User: The target is an Actinomycetes protein with a glycosyltransferase subfamily 4-like N-terminal domain.

Target sequence: MNETSEQLSPPLAKQRTLRILAVTNLWPEQGSYRGIFVQRQVSALRALGHHVDVEVVAQSRGKLDYFTAAGRIRRQARKGGYDIVHVHYGMTAPAARLAGHPARVLSLYGSDVNAPRQRFMTKLGWGGTRARIYVSRRLAETAGDAAGHVVANGVDFQLFQPGDRVAARRALGIAPDARVVLFGADPGRAVKGYDVFRDALAELRRQDPSVQELILSAPGQPEAELVRKYDAADVMLFTSRPGSEGSPTVVKEATAMGLPVVTVDVGDVAEVLADVRPGAVVPFPAGPVAGAARDHLVSELANRVREVLHHGARANGRERSSWLDERLVAERIAEIYRSVLGS

Starting minibinder, 94 residues: DDDDDDDDDGDDDEKDKKEIFKFLKELVDDDDDDDDDDDDEGILKKKLKKKLKAFLPVVESKDLTLEEMMALMQFIFEKFIAEFNKVFDKEEDE

Structure prediction before any mutation:
Amino acid sequence: MNETSEQLSPPLAKQRTLRILAVTNLWPEQGSYRGIFVQRQVSALRALGHHVDVEVVAQSRGKLDYFTAAGRIRRQARKGGYDIVHVHYGMTAPAARLAGHPARVLSLYGSDVNAPRQRFMTKLGWGGTRARIYVSRRLAETAGDAAGHVVANGVDFQLFQPGDRVAARRALGIAPDARVVLFGADPGRAVKGYDVFRDALAELRRQDPSVQELILSAPGQPEAELVRKYDAADVMLFTSRPGSEGSPTVVKEATAMGLPVVTVDVGDVAEVLADVRPGAVVPFPAGPVAGAARDHLVSELANRVREVLHHGARANGRERSSWLDERLVAERIAEIYRSVLGS
Amino acid sequence: DDDDDDDDDGDDDEKDKKEIFKFLKELVDDDDDDDDDDDDEGILKKKLKKKLKAFLPVVESKDLTLEEMMALMQFIFEKFIAEFNKVFDKEEDE
């Protein structure tokens, strides 16, 4: 069966190499993961053969840099002969507008649409943008921007790919025949809903005492450790509070790993998991998640996890949500760039 | 922290105005540069602070709606773009 080579790495169409200046206040520094998704997108564009330089705005330079970086951006753009200036996050939009490059693309990630201070800055820099890219459909709808593109943050499908489950379980001290339910976050963060996870697990254990939990720890763990936990688990149960997630990275990583996901309906998970089986997206009750409505939610989550455990197979998420592959995401972004450059 | 669905009326606009005004004051109070007097960033920083210092009292003393505040700041920013271009075009001629 040779289908995977065409699905995983479609051949690049012969397209001209672009020169891009990424302007961003979101960039990882000194162990921080702030802006890691911009860095990954830049790396993916470079891997496609494009030239990408990065101009970081504000961070250690202070808040006036949100405007005065325009001088650096303009000088960099003159020196570099860029086809596109790609502006990441609305706070950087005014400096890029001041710098005046004619082919600006603006990516929007959350608070830069829906928080007043950040939205103010987005609006100052809005004029003359040639394209807007929203991280999710929900965000584009909030912005009311019918002409906007929707492009999710991608996942490194080479790093997050199914591996040797037996070896992963051995490395983690998990029995080969265990039934393992993964909690996809730090249980100390209340918004991640470990209480709901634990109650669903207790219900599962009344029927099958062998079910055990595995905790995906806080961000910043070595990526190899994350991959091992995804390989070792039979199902992820994702129980975050209503409205607490925009685009949960761990759901996308689990999907790329072929790990089944049972989740509440937060952020973009319904879009990510639409064609993915086994797994489930369980709606929240219409009113408060309390009392009998909460008990019903817990029981429904437990039932869906039980179904996945009885099914006993990995999910088809890697195939069905292949559009999450960061290389394909980068190609979509490059196509937006070409559209901006006209025809 | 608290439930937000039963006070989403005029108070949201007043909270938004306060947050924007606070941000603009932070821009004026930014004193992290002690060596930019001579280059184009130093010149732009001084021009920006001067415009903000002229406009913050107007925003504070007027009873502007959020929409009026946003429109005024858009107008100021568009005038600032013209000033920015004059500074940067002068450097290009050298």

Where does the binder sit?

Advisor: Its three helices cover a mostly helical site, where the target's hydrophobic Leu64, Phe67, Leu98, Phe120 and Leu124 lie among arginines and lysines. All structures and binding effects here come from prediction, not laboratory measurement.

User: The first step is E19D, where binder Glu19 rests against target Pro116. Keep, cut, or indifferent?

Advisor: Cut; predicted binding worsens sharply. No reliable pose emerges, so contacts cannot explain it. Aspartate keeps the charge, which suggests that reach matters.

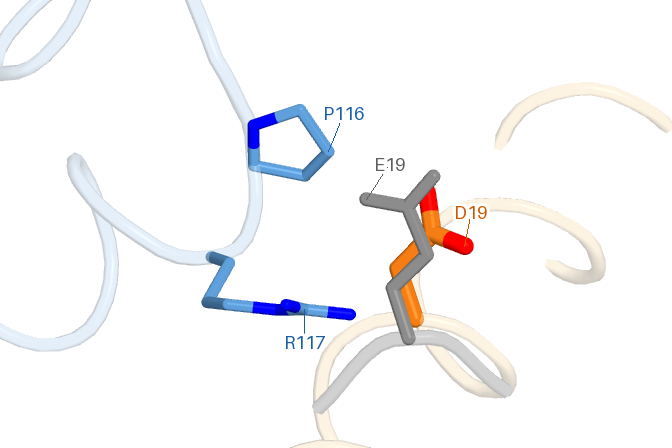
E19D beside target Pro116 and Arg117, with the old side chain gray, the new one orange and target residues blue. Each close-up shows one of several predicted models, with close polar atoms joined by dashes; a bond that most other predictions lack is treated as absent in the text.

User: Binder Phe77 meets target Phe67, Pro94, Leu98 and Leu124. Would F77N raise or lower binding?

Advisor: Neither; predicted binding stays about level, and the start remains the current lead. Asparagine only grazes that patch, but binder Met70 picks up target Leu124 and binder Met73 picks up target Phe67, perhaps compensating.

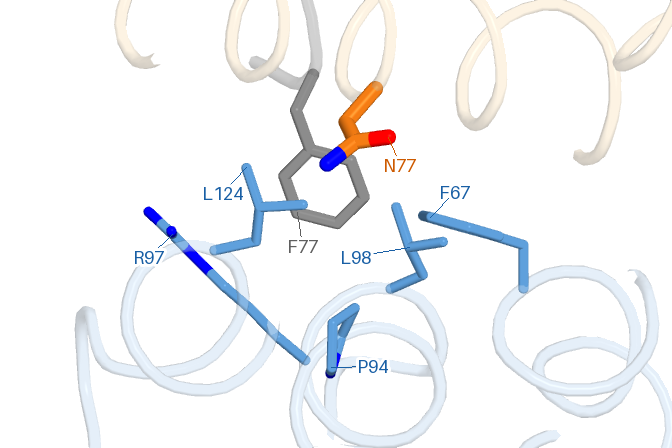
F77N among target Phe67, Leu98 and Leu124.

User: Binder Glu41 forms salt bridges with target Arg72 and Arg75. If built, would E41P beat the current lead?

Advisor: Probably not; it is predicted to fall far short, with no dependable placement. Proline removes the charge and may distort the second helix.

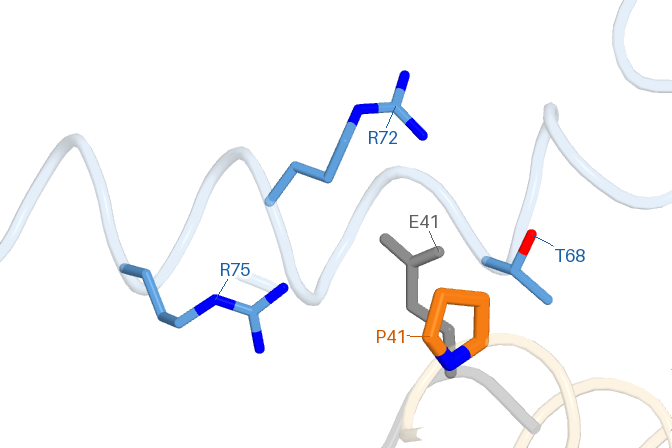
E41P near target Arg72 and Arg75.

User: Binder Phe88 lies against target Gly71 and Arg74. Does F88H gain or lose affinity?

Advisor: It gains predicted affinity and becomes the current lead. Histidine retains only the Arg74 contact; a smaller, more polar ring may suit this arginine-rich edge.

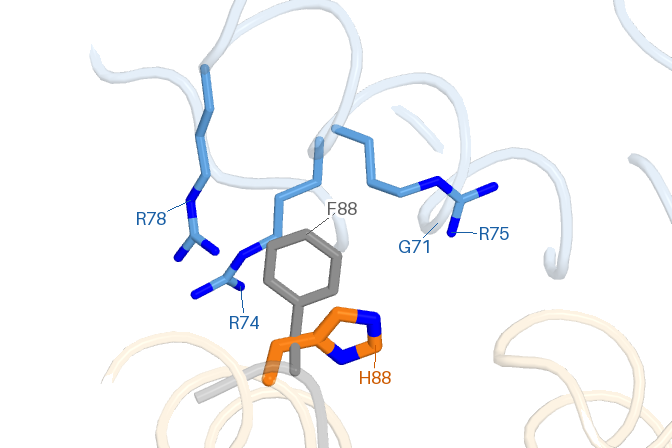
F88H beside target Gly71 and Arg74.

User: Next is F77L+F84I+H88W. Binder Phe77 touches target Phe67, Pro94 and Leu124; binder Phe84 touches target Ala70, Arg74 and Leu98; binder His88 also touches Arg74. Gain, loss, or neutral?

Advisor: Neutral in the prediction, so the edits are not kept. Leu77 contacts target Phe67, Leu98 and Leu124, Ile84 makes little contact, and Trp88 meets target Gly71 and Arg75. Individual effects could be cancelling out.

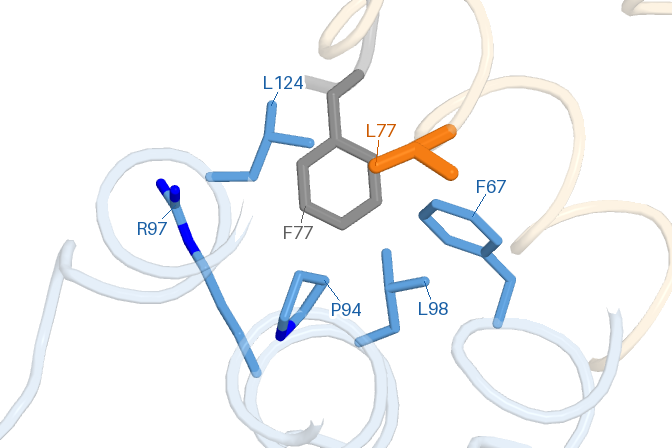
F77L among target Phe67, Leu98 and Leu124.

User: Binder Met70 leans on target Phe120 and Lys123. True or false: M70R strengthens binding.

Advisor: False; modelled binding gets much weaker. Arginine touches the same pair, but its positive charge probably sits badly beside Lys123. Binder Leu24, His88 and Glu92 also lose packing contacts.

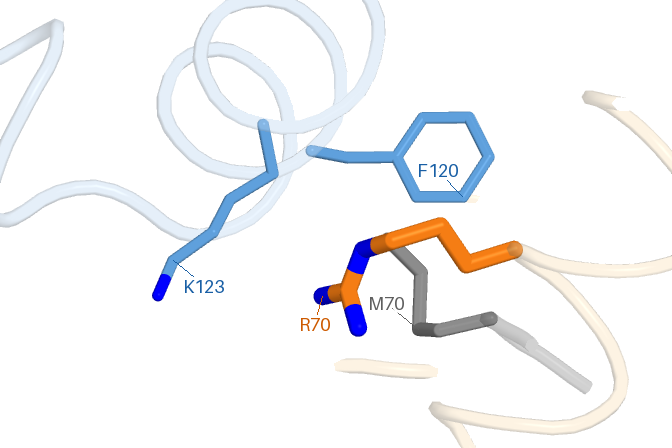
M70R beside target Phe120 and Lys123.

User: What is your call on F77D, replacing the binder ring that meets target Phe67, Pro94 and Leu124?

Advisor: Cut; computed binding is far worse, and the pose is uncertain. Since similarly sized asparagine is tolerated, the likely cost is burying a negative charge in a hydrophobic patch.

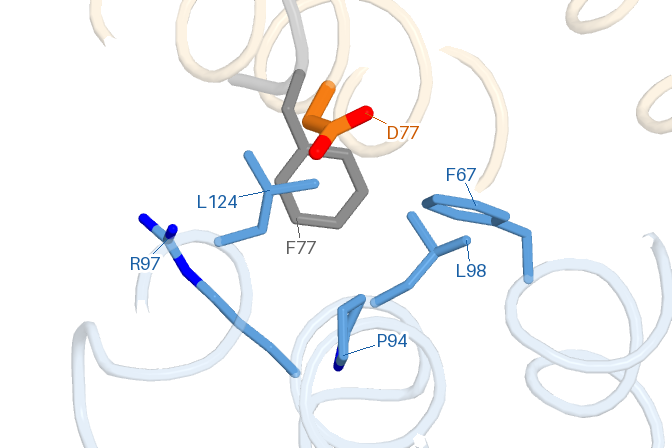
F77D with target Phe67, Pro94 and Leu124.

User: Binder Gln74 contacts target Leu124. Should Q74S raise or lower binding?

Advisor: Lower it greatly, by the prediction. Serine hardly reaches Leu124, and the salt bridge to target Arg75 shifts from binder Asp40 to binder Glu91. Glutamine's length may help seat the third helix.

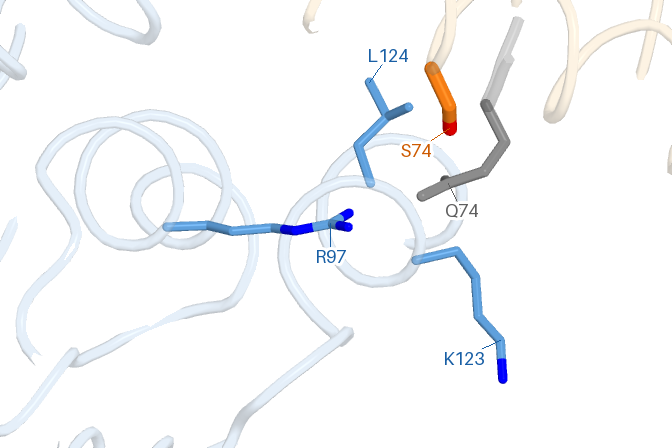
Q74S near target Lys123 and Leu124.

User: Binder Phe23 nestles among target Met91, Arg117 and Met121. Would F23Y outdo the current lead?

Advisor: Probably not; expected binding is much poorer. Tyrosine keeps Arg117 but loses both methionines, suggesting that its hydroxyl fits badly in that nonpolar spot.

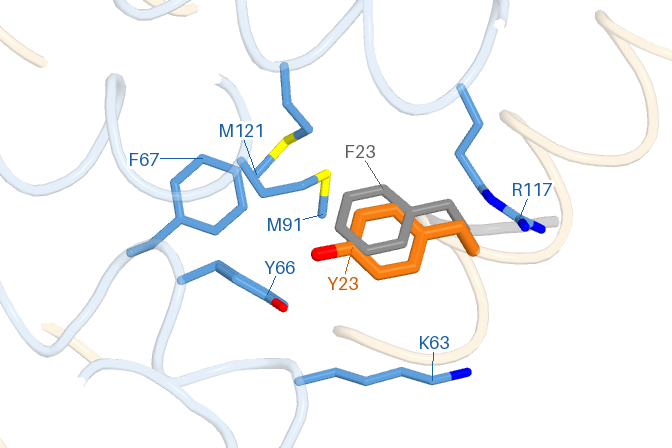
F23Y among target Met91, Arg117 and Met121.

User: Does F23W+L44M+F77R gain or lose affinity? It replaces that same Phe23, binder Leu44 on target Thr68, and binder Phe77 on the patch around target Phe67.

Advisor: It loses a great deal of predicted affinity, leaving no trustworthy pose. Bulky tryptophan or a buried arginine could be responsible, but the edits cannot be separated.

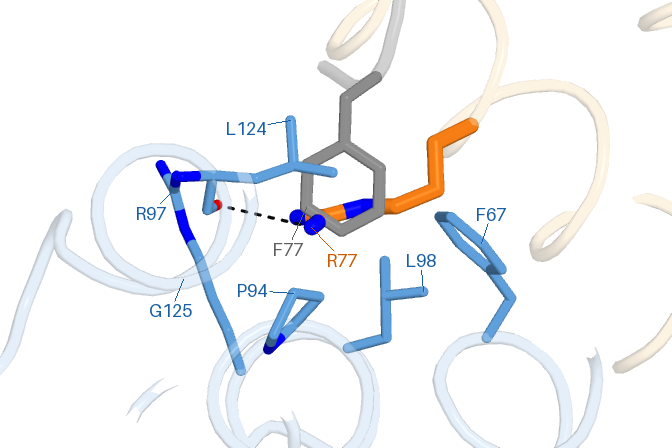
F77R with target Phe67, Pro94 and Leu124.

User: Binder Asp32 has no steady partner, binder Glu41 pairs with target Arg72 near target Asp65, and binder Glu78 pairs with target Arg97. How would you label D32N+E41N+E78Q?

Advisor: A large predicted loss. Asn41 and Gln78 only brush those arginines. Losing the salt bridges plausibly hurts on this basic surface, though no single edit can be blamed.

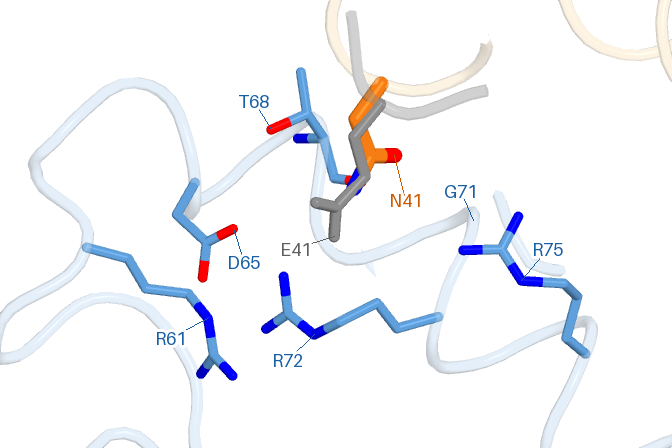
E41N near target Asp65, Thr68 and Arg72.

User: Binder Leu27 touches target Lys63, Leu64 and Phe67. True or false: L27F+D32Q+E41P, which also replaces the free loop aspartate and target Arg72's partner, strengthens binding.

Advisor: False; predicted binding drops steeply, and no clear pose forms. E41P alone does likewise in the starting design, so this says little about the other edits.

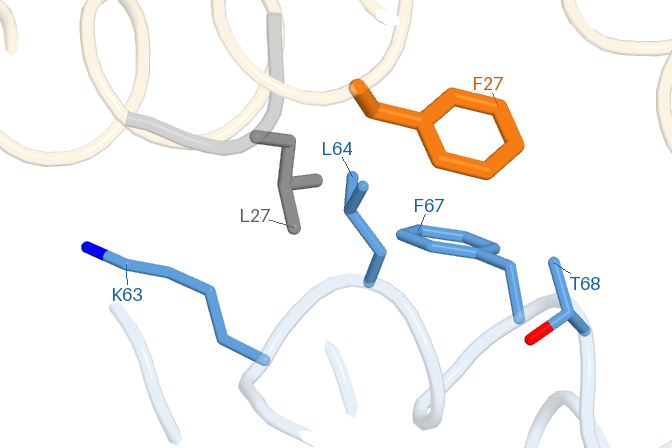
L27F beside target Lys63, Leu64 and Phe67.

User: Binder Leu48 sits against target Leu64 and Phe67. Keep or cut L48I?

Advisor: Keep; modelled binding improves, and it joins F88H in the current lead. Isoleucine holds Phe67 and trades Leu64 for target Thr68. Branching nearer the backbone may fit this surface better.

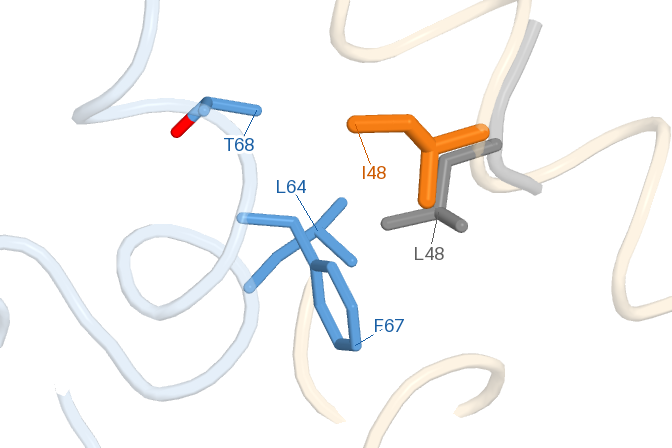
L48I among target Leu64, Phe67 and Thr68.

User: Binder Ile20 touches target Phe120, binder Leu44 touches target Thr68, and binder Lys45 touches target Leu64 and Thr68. Which way would I20D+L44S+K45S move binding?

Advisor: Far lower, the prediction says, with no settled placement. A charge beside Phe120 and two short serines probably undermine packing in two helices, though each edit's share is unknown.

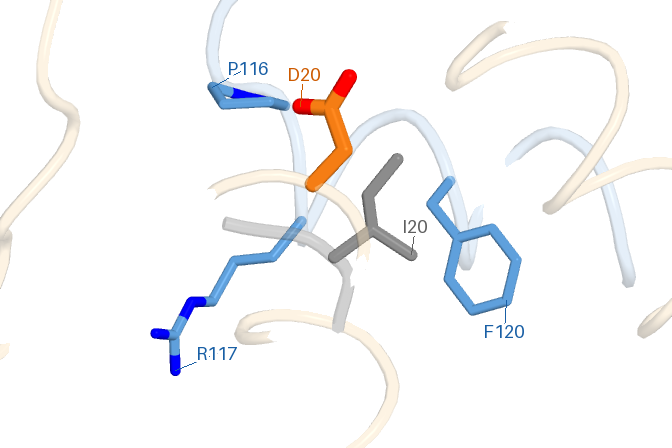
I20D with target Pro116 and Phe120.

User: Would L44K alone, replacing the binder leucine on target Thr68, beat the current lead?

Advisor: Probably not; predicted binding is weaker. Lysine scarcely meets Thr68, and binder Lys45 and Ile48 lose it too. Leucine may help hold this helix against the target.

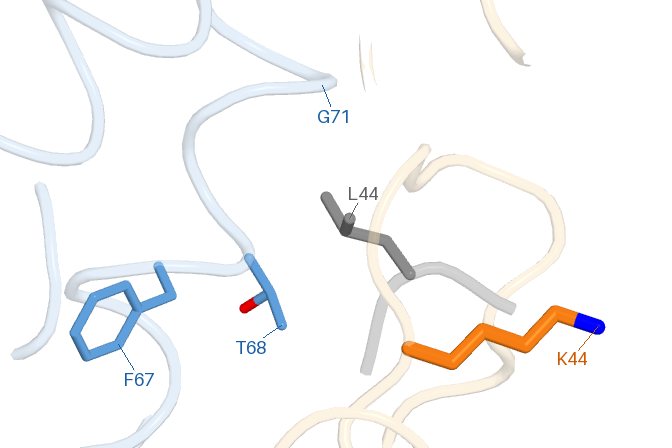
L44K near target Phe67, Thr68 and Gly71.

User: Binder Asp16 touches target Pro116 and pairs with target Arg119, binder Asp30 hydrogen-bonds to target Lys63's backbone, and binder Met73 touches target Phe120. Does D16E+D30E+M73G gain or lose affinity?

Advisor: It gains predicted affinity and becomes the current lead. Glu16 keeps both partners, while Glu30 touches target Gly62 and bonds to the backbones of target Lys63 and Leu64. Gly73 makes little contact, but binder Phe55 now reaches Phe120. Longer reach and repacking may outweigh lost salt bridges to target Arg117, though no edit is isolated.

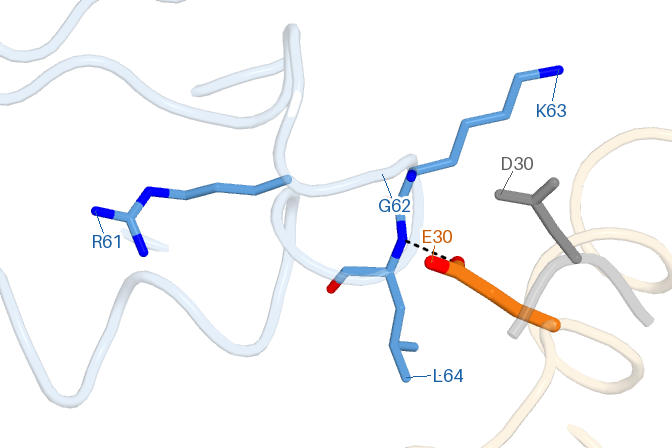
D30E beside target Gly62, Lys63 and Leu64.

User: Which design is best overall?

Advisor: The one carrying D16E+D30E+L48I+M73G+F88H, predicted to bind far better than the start, with a confidently modelled interface.

Final sequence: DDDDDDDDDGDDDEKEKKEIFKFLKELVDEDDDDDDDDDDEGILKKKIKKKLKAFLPVVESKDLTLEEMMALGQFIFEKFIAEFNKVHDKEEDE

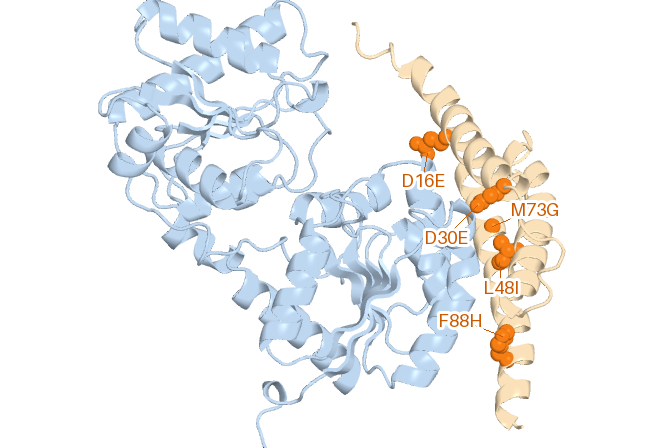
The final complex, with the target pale blue, the binder pale orange and side chains that differ from the start as orange spheres.

User: What does this target want from a binder?

Advisor: The predictions favor a hydrophobic center: binder Ile20, Leu24 and Met70 on target Phe120, binder Phe23 against target Met91 and Met121, binder Leu27 and Ile48 on target Phe67, and binder Leu44 on target Thr68. Binder position 77 is more forgiving, accepting phenylalanine, asparagine or, alongside other edits, leucine.

Around that center, they favor the binder's long polar Glu19 and Gln74, its His88 against target Arg74, and acids facing the basic rim. The support for glutamate at binder positions 16, 30 and 78 comes only from combined edits, and at 41 from those and a proline swap.

They disfavor proline at binder position 41, tyrosine at 23, shorter side chains at 19 or 74, neutralizing several acids together, and charge at hydrophobic contacts, such as lysine at 44, arginine at 70 or aspartate at 77.